# Shaping a nanobody against ribosomal protein uL24

The nanobody covers a surface of strands and adjoining loops on uL24, a protein of the bacterial large ribosomal subunit. Methionine, leucine and valine side chains offer nonpolar patches here, among lysines, glutamates and a glutamine that offer charges and hydrogen bonds.

Target sequence: MYKRVKIRKGDTVKVIAGGNKGKTGTVMQVLRKDDRVLVENVNMVTKHVKPSPANPQGGIEKKEAPIHISNVMVVDASGNATRIGRRRGDDGKLVRYSKKSDQSLN

Starting nanobody: QVQLVESGGGLVQAGGSLRLSCAASGITSDDFSLAWYRQDPGKQRALVARIFPGGYIKYDDSVKGRFTISRDNAKNTVHLQMNSLKPEDTAVYYCNAFDHTPFRDYWGQGTQVTVSS

The two are predicted to dock like this:
């Protein structure tokens, strides 16, 4: 049984590995097919646009590239990078919680 | 074939409003984001706002509180409501669709917005 991606749009995450280690940002999109996320202003890559008749200026654009979910951790309301659990809330629906602080994450 | 068609540009007095619309066709992925960029003469295109499939929105700081981006996922249409327009908002506005795999942009032809003093 595959584990489902627990990270959601709007979560704050901290990068825990690779060249972006230590950076934090808000999840803009979860790419579930690839187990990756887009994190605002994190993992910026440069896309070069050569000048052309339709765009004589050309230019340089920076965009967030995807980060694999194994390289990030959710940051809870107390500011702790944490693993996520799931439990039944008072309404009977599953809610995510910080395993570090036991706080709910939604 | 991906096609993006902008509408809603024009001339407006400072303090006024415009609503830009863009119809996107030929996009077969559910993972693309939609955006508005603008370009002043002699400058590079700059992001104005981007809306992601799940509804996350990114704005340039200069337009926060004045511009609102929205999308209709069923119609693949993106809108930019531009309020409290300033002369410095004068630019060609371009619709953009961006696919993170294979990391590709698609562009419309642009619509002119002119804000007079």
């Amino acid at each position: 049984m595959y584990k489902r991606v627990k990270i959601r749009k709007g979560d704050t995450v901290k990068v825990i590995a690779g060249g972006n280690k230590g950076k934090t940002g808000t999840v803009m999109q979860v790419l579930r097919k690839d187990d990756r996320v887009l994190v605002e202003n994190v993992n910026m890559v440069t896309k070069h646009v050569k000048p052309s008749p339709a765009n004589p200026q050309g230019g340089i654009e920076k965009k967030e590239a995807p980060i694999h979910i194994s390289n990030v951790m959710v940051v809870d309301a107390s500011g702790n990078a944490t693993r996520i659990g799931r439990r039944r809330g008072d309404d009977g629906k599953l809610v995510r919680y910080s395993k570090k602080s036991d706080q709910s994450l939604n | 074939q991906v096609q993006l068609v902008e509408s809603g540009g024009g001339l407006v007095q400072a303090g006024g409003s415009l609503r830009l619309s863009c119809a996107a066709s030929g996009i077969t992925s559910d993972d693309f984001s939609l955006a508005w960029y603008r370009q002043d003469p002699g400058k590079q295109r700059a992001l104005v706002a981007r809306i992601f499939p799940g509804g996350y929105i990114k704005y340039d700081d200069s337009v926060k509180g004045r511009f609102t981006i929205s999308r209709d996922n069923a119609k693949n249409t993106v809108h930019l409501q531009m309020n409290s327009l300033k002369p410095e908002d004068t630019a060609v506005y371009y619709c953009n669709a961006f696919d993170h795999t294979p990391f590709r942009d698609y562009w419309g032809q642009g619509t002119q917005v002119t804000v007079s003093s």

Residues are numbered sequentially along each chain, not by an antibody convention. Every structure and binding effect described here is predicted by computation, not measured. Each variant is made from, and compared with, the best design so far, called the parent sequence.

## CDR2 and CDR3 on the target's strands

The first variant changes G to S at position 54, in CDR2, and is predicted to bind more tightly. Glycine offers only a backbone hydrogen bond to target K9. Serine keeps that bond, rests against K9, and adds hydrogen bonds to target Q29 and the backbone of target M28. These gains seem to outweigh the contacts that binder D31 and F52 lose with Q29. S54 enters the parent sequence.

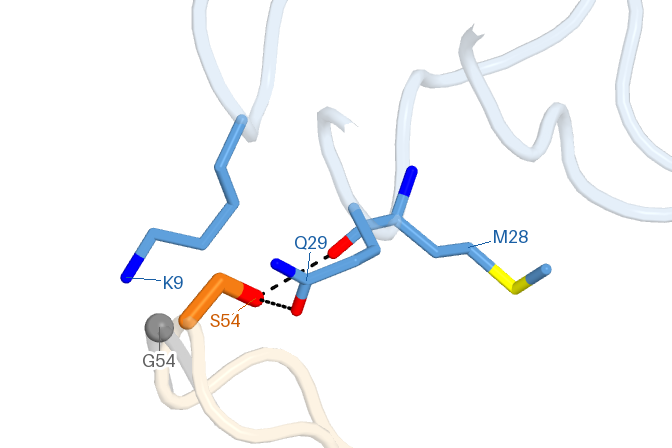
G to S at position 54, with the old residue in gray, the new one in orange, and target K9, M28 and Q29 in blue. These views use one predicted model apiece and draw its polar contacts as dashes; the description keeps to bonds found in a majority of the models.

With F to M at position 103, in CDR3, computed binding goes up. Both side chains lie against target V45 and K63, but methionine touches A65 in place of E64, and binder F98 now reaches target K47. A flexible nonpolar chain may fit this patch better than a rigid ring. M103 is carried forward.

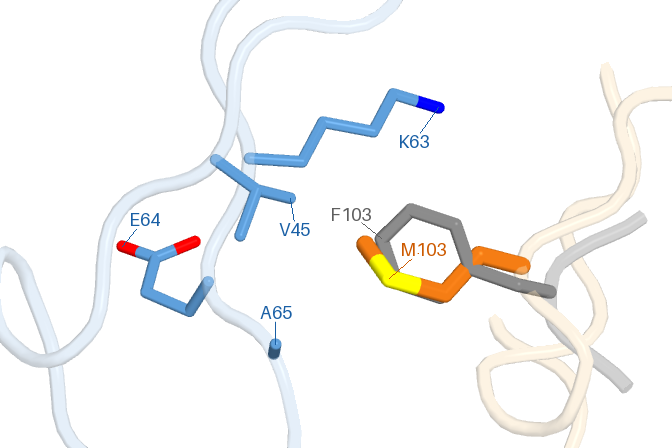
F to M at position 103, beside target V45, K63, E64 and A65.

The next variant combines D to S at position 31 in CDR1 with S to I at position 54 and Y to F at position 56 in CDR2. It is predicted to bind much more weakly. S31 only grazes target L31, I54 gives up serine's hydrogen bonds to target M28 and Q29, and F56 loses both the bond to target E40 and the contact with K9. Lost polar interactions are a likely cause, though no single substitution can be blamed, and none is kept.

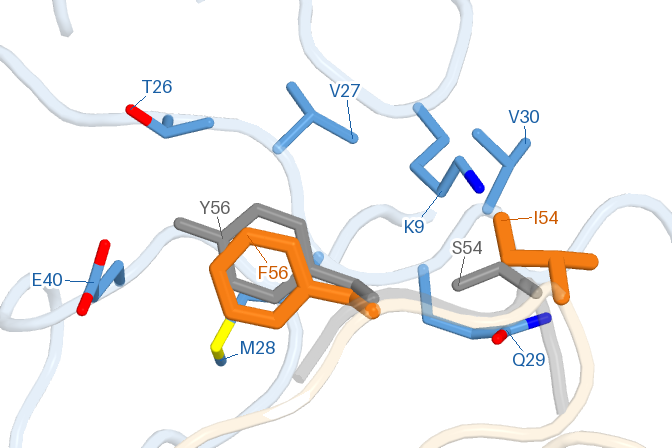
Y to F at position 56 and S to I at position 54, with target K9, T26, M28, Q29 and E40.

On its own, Y to A at position 56 is expected to hurt greatly. The tyrosine spreads across target K9, T26, M28 and E40 and hydrogen-bonds to E40. A methyl group presumably cannot cover that area, but the variant's complex is too uncertain to show new contacts.

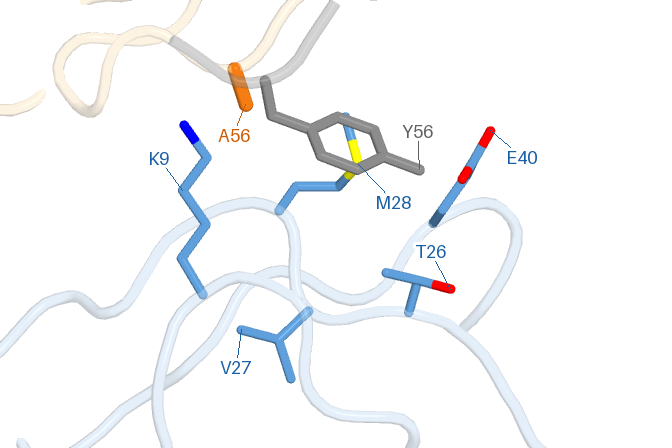
Y to A at position 56, near target K9, T26, M28 and E40.

Changing M to A at position 103 is predicted to destabilize the complex. Methionine's contacts with target V45, K63 and A65 disappear, and alanine finds no consistent partner. Binder Y37 also lets go of target E61. The position appears to need a side chain long enough to reach the surface.

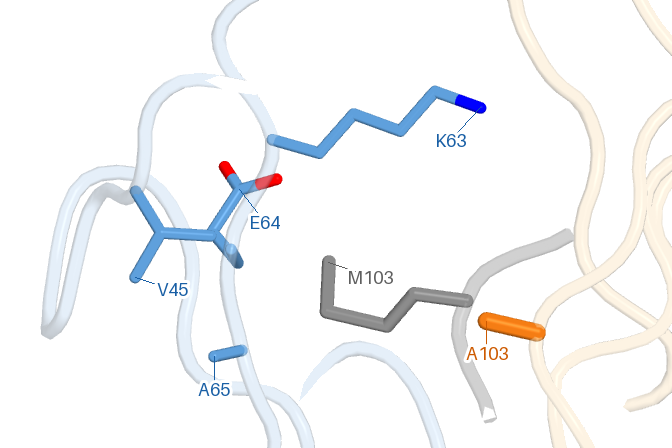
M to A at position 103, with target V45, K63, E64 and A65.

## CDR2 beside target K9 and Q29

Substituting S to K at position 54 is predicted to be strongly deleterious. The variant cannot be placed reliably on the target, so any explanation rests on the parent sequence. There, serine makes short-range hydrogen bonds with target M28 and Q29. Lysine is probably too long to reproduce them, and it would bring a positive charge near target K9.

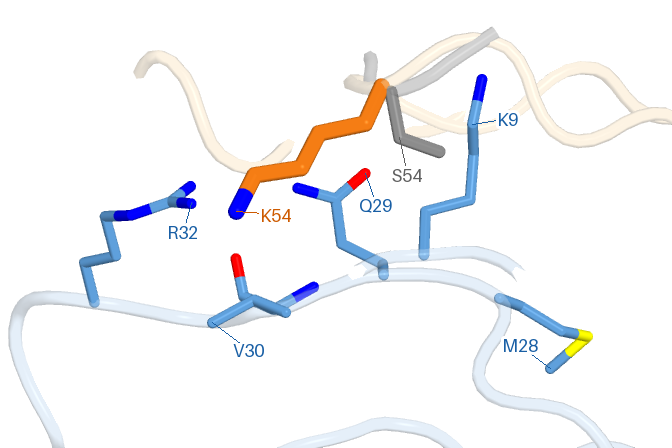
S to K at position 54, overlaid on the parent sequence's pose, with target K9, M28, Q29 and R32.

With the opposite charge, S to E at position 54, computed binding goes down sharply. Again, no trustworthy arrangement replaces serine's network with target K9, M28 and Q29. Since both charges fare badly, repulsion from K9 cannot be the whole explanation. More likely, the site suits a small, uncharged hydroxyl side chain.

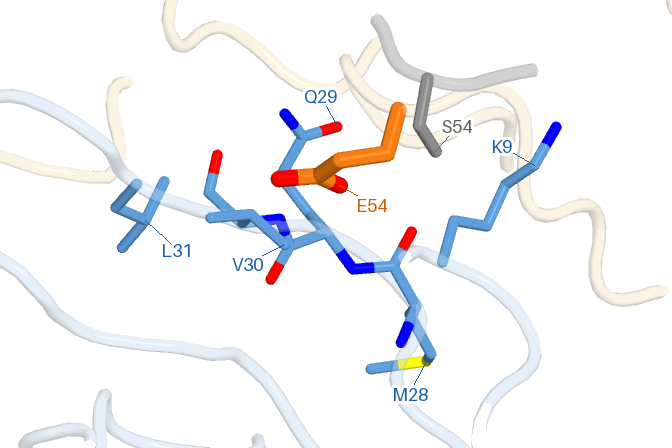
S to E at position 54, overlaid on the parent sequence's pose, with target K9, M28, Q29 and L31.

## The phenylalanines of CDR3 and CDR2

A variant with F to H at position 98, in CDR3, is predicted to bind more weakly. Phenylalanine leans on target K47 and K63, whereas histidine keeps only K63, to which it also hydrogen-bonds. Lysine has a long hydrocarbon stem beneath its charge, and covering those stems may be worth more than the new bond.

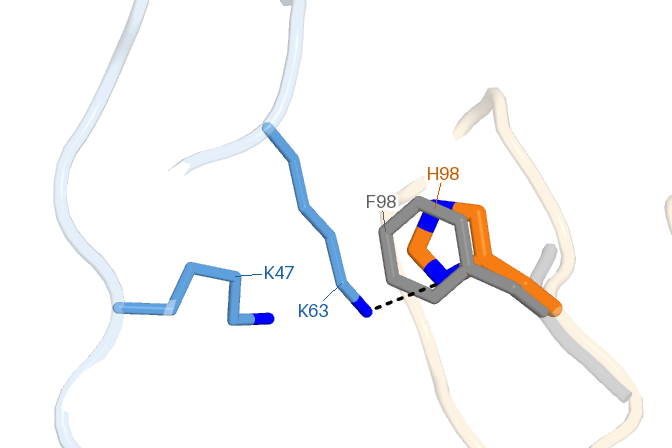
F to H at position 98, beside target K47 and K63.

In CDR2, F to L at position 52 is expected to hurt severely. The ring contacts target M28 and L38, while leucine contacts M28 and Q29, leaving L38 behind. Nearby, binder Y56 loses touch with target K9 and T26. Nonpolar character alone seems insufficient, and the ring's reach may also help seat the loop.

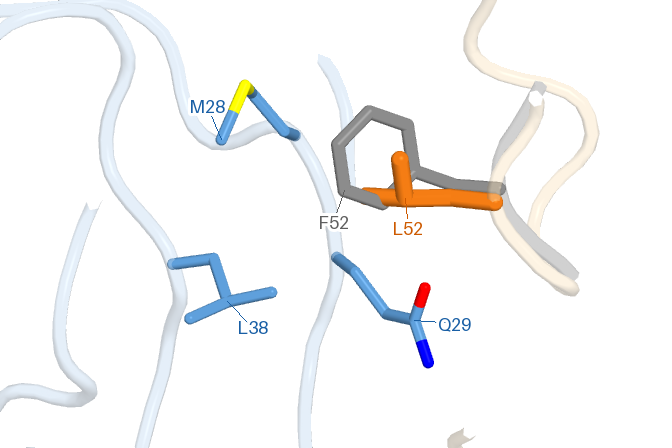
F to L at position 52, with target M28, Q29 and L38.

The substitution F to P at position 98 is predicted to destabilize the complex greatly. No dependable binding geometry emerges. Proline removes the aromatic ring that lies on target K47 and K63, and its constrained backbone could also distort the base of CDR3.

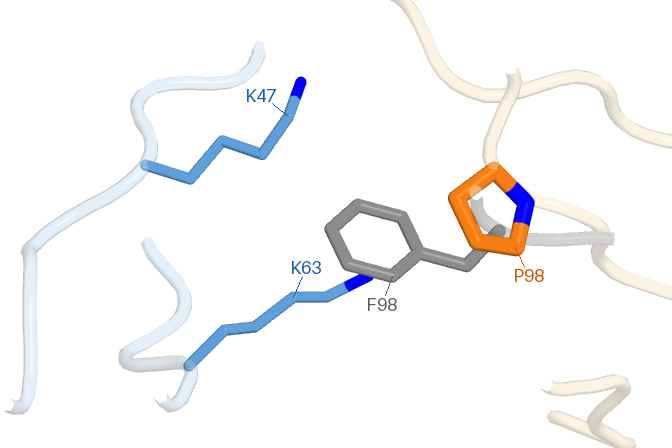
F to P at position 98, overlaid on the parent sequence's pose, with target K47 and K63.

## Charged and polar contacts around the loops

Together, D to E at position 31, P to G at position 53 and K to R at position 58 are predicted to be beneficial. In CDR1, the longer E31 keeps aspartate's contact with target L31, reaches K33, and hydrogen-bonds to the backbone of target R32 and K33. In CDR2, G53 replaces proline's packing against target Q29 with a backbone hydrogen bond. R58 retains lysine's salt bridge to target E64 and adds one to E40, as arginine's broad charged group allows. Any of these could contribute, and all three join the parent sequence.

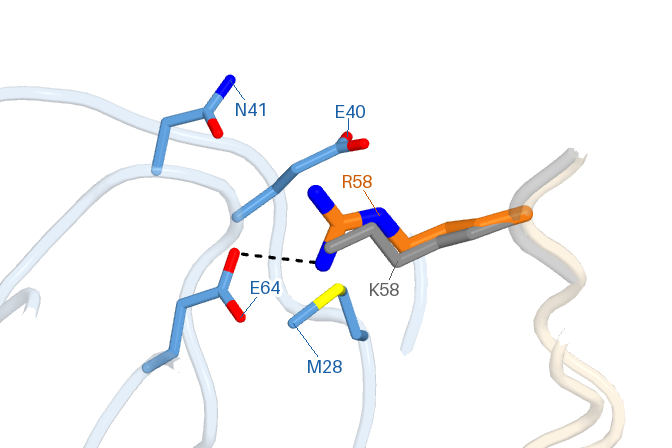
K to R at position 58, among target M28, E40, N41 and E64.

Another variant makes R to K at position 50, S to D at position 54 and R to K at position 58, and computed binding goes down steeply. In the parent sequence, R50 sits near the like-charged target K63, S54 bonds to target K9, M28 and Q29, and R58 bridges target E40 and E64. The new contacts cannot be established. A charge at position 54 is a plausible culprit, given the lysine and glutamate variants, but its effect is not isolated.

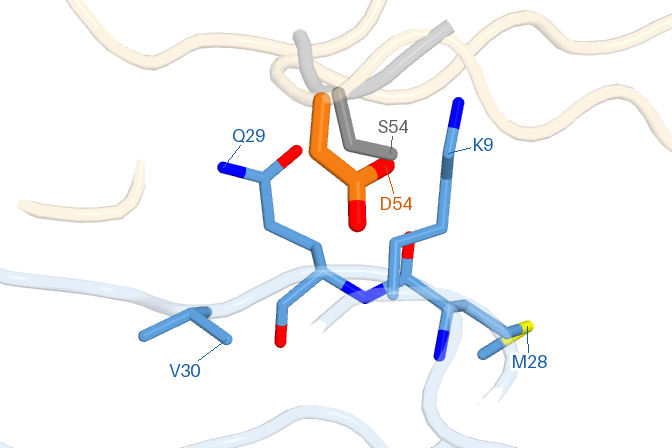
S to D at position 54, overlaid on the parent sequence's pose, with target K9, M28, Q29 and V30.

The combination of E to D at position 31, Y to F at position 56 and H to W at position 100 is predicted to be roughly neutral. D31 loses the bonds to the backbone of target R32 and K33, and F56 loses target T26 and E40. In CDR3, W100 keeps histidine's contacts with target L31 and L38 and adds K63, while binder R58 gains a bond to target N41. Gains may offset losses, or each effect may be small. The parent sequence stays unchanged.

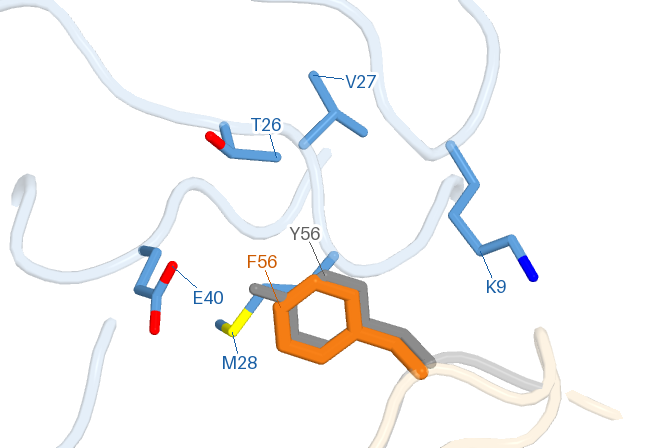
Y to F at position 56, with target K9, T26, M28 and E40.

## The turn of CDR2

Changing F to K at position 52 is predicted to be highly deleterious. The modelled complex is unreliable, so lysine's contacts are unknown. Replacing the ring on target M28 and L38 with a charged chain would probably cost much of the nonpolar packing.

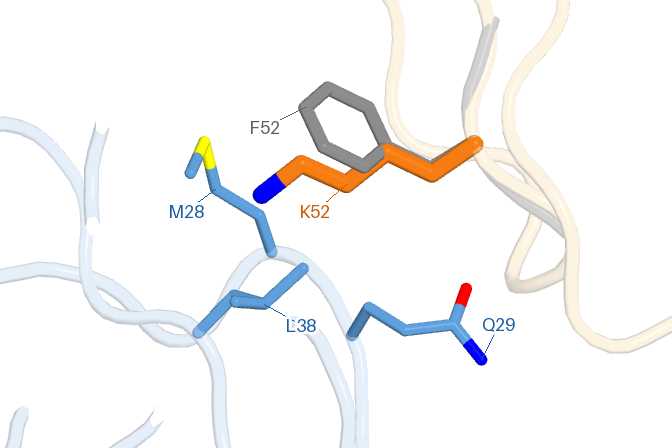
F to K at position 52, overlaid on the parent sequence's pose, with target M28, Q29 and L38.

With G to R at position 55, the nanobody is predicted to bind far more weakly. Glycine only brushes target K9 and arginine has no lasting partner, so local contacts do not explain the result. Farther away, binder E31 and Q44 lose their hydrogen bonds to the target's backbone. Perhaps glycine permits a turn shape on which the binder's seating depends.

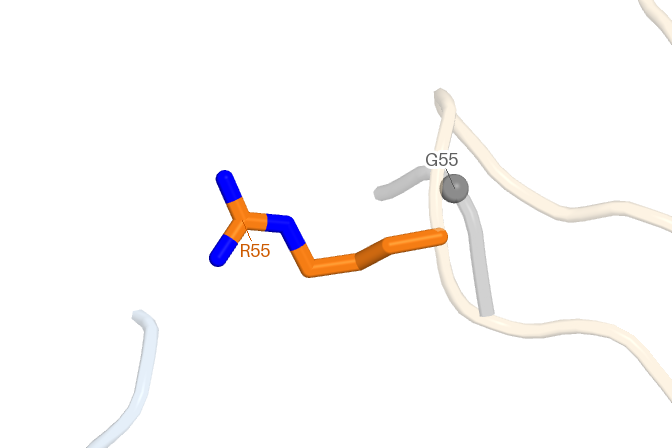
G to R at position 55, with the earlier binder overlaid on the variant's pose and no target residue near enough to draw.

## The patches around target V45, L31 and L38

In CDR3, M to Y at position 103 is expected to hurt. Tyrosine lies against target K47 and K63, abandoning methionine's contacts with V45 and A65, and binder F98 loses target K47. As with the original phenylalanine, a ring seems less suited to this spot than a flexible chain.

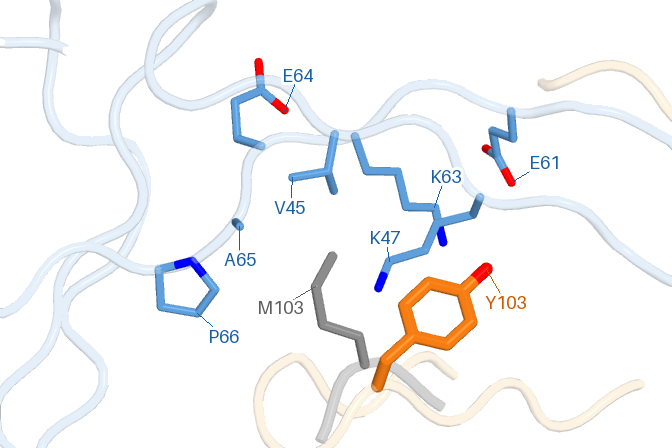
M to Y at position 103, with target V45, K47, K63 and A65.

For E to S at position 31, computed binding goes down. Serine still touches target L31 but loses the contact with K33 and the bonds to the backbone of R32 and K33. This single substitution suggests that glutamate's reach or charge is useful beside the target's basic loop.

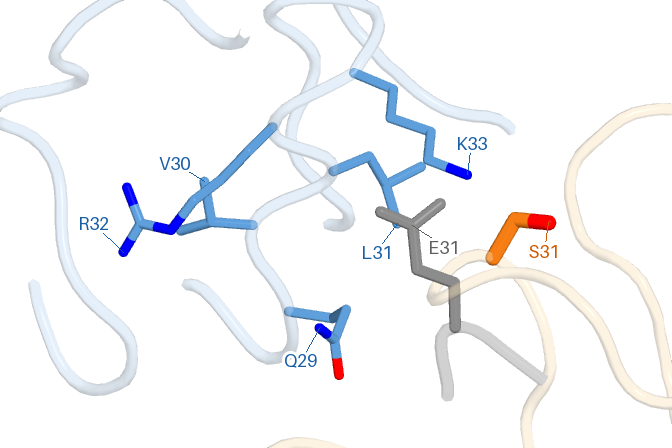
E to S at position 31, beside target Q29, L31, R32 and K33.

The substitution F to V at position 52 is predicted to destabilize the complex severely. Valine keeps target M28 but misses L38, and binder E31 and Q44 lose their bonds to the target's backbone. As with leucine, a smaller side chain seems to unsettle contacts well beyond its own.

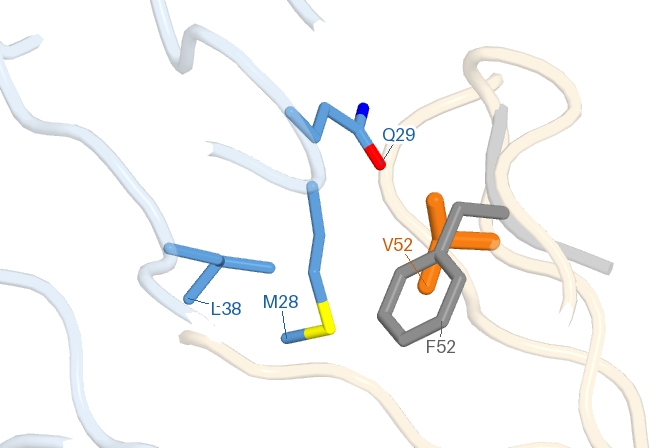
F to V at position 52, with target M28, Q29 and L38.

## The whole interface

The best design carries E31, G53, S54, R58 and M103 as its changes from the start. It is predicted to bind much more tightly than the starting nanobody, and its interface is modelled with confidence.

Final sequence: QVQLVESGGGLVQAGGSLRLSCAASGITSDEFSLAWYRQDPGKQRALVARIFGSGYIRYDDSVKGRFTISRDNAKNTVHLQMNSLKPEDTAVYYCNAFDHTPMRDYWGQGTQVTVSS

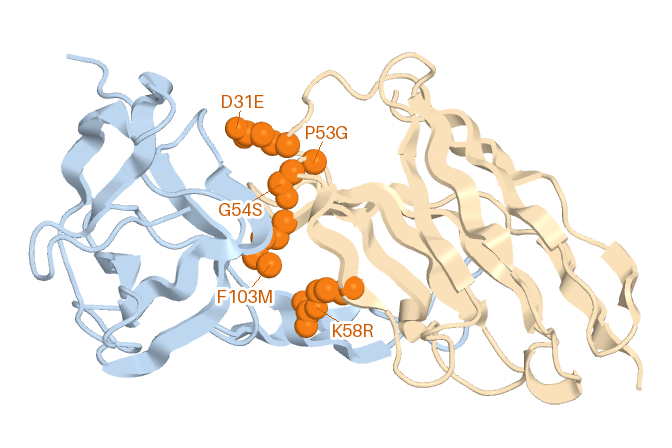
The final complex, with the target in pale blue, the binder in pale orange, and side chains that differ from the start as orange spheres.

In CDR2, the predictions favor phenylalanine at position 52 to span target M28 and L38, and serine at 54 to hydrogen-bond with target M28 and Q29. They also favor glycine at 55 and an aromatic ring at 56, where tyrosine is retained although its hydroxyl is never tested alone. In CDR3, they favor a nonpolar ring at 98 against target K47 and K63, and a long, flexible methionine at 103 against target V45 and A65.

Around these positions, they favor glutamate at 31, reaching the backbone of target R32 and K33. Glycine at 53 and arginine at 58, the latter pairing with target E40 and E64, have support only as part of a combination. Binder Y37, Q44 and R45 add framework contacts whose importance is untested. The predictions argue against bulk or charge at 54, aliphatic or charged replacements at 52, arginine at 55, alanine at 56, histidine or proline at 98, alanine or a ring at 103, and serine at 31.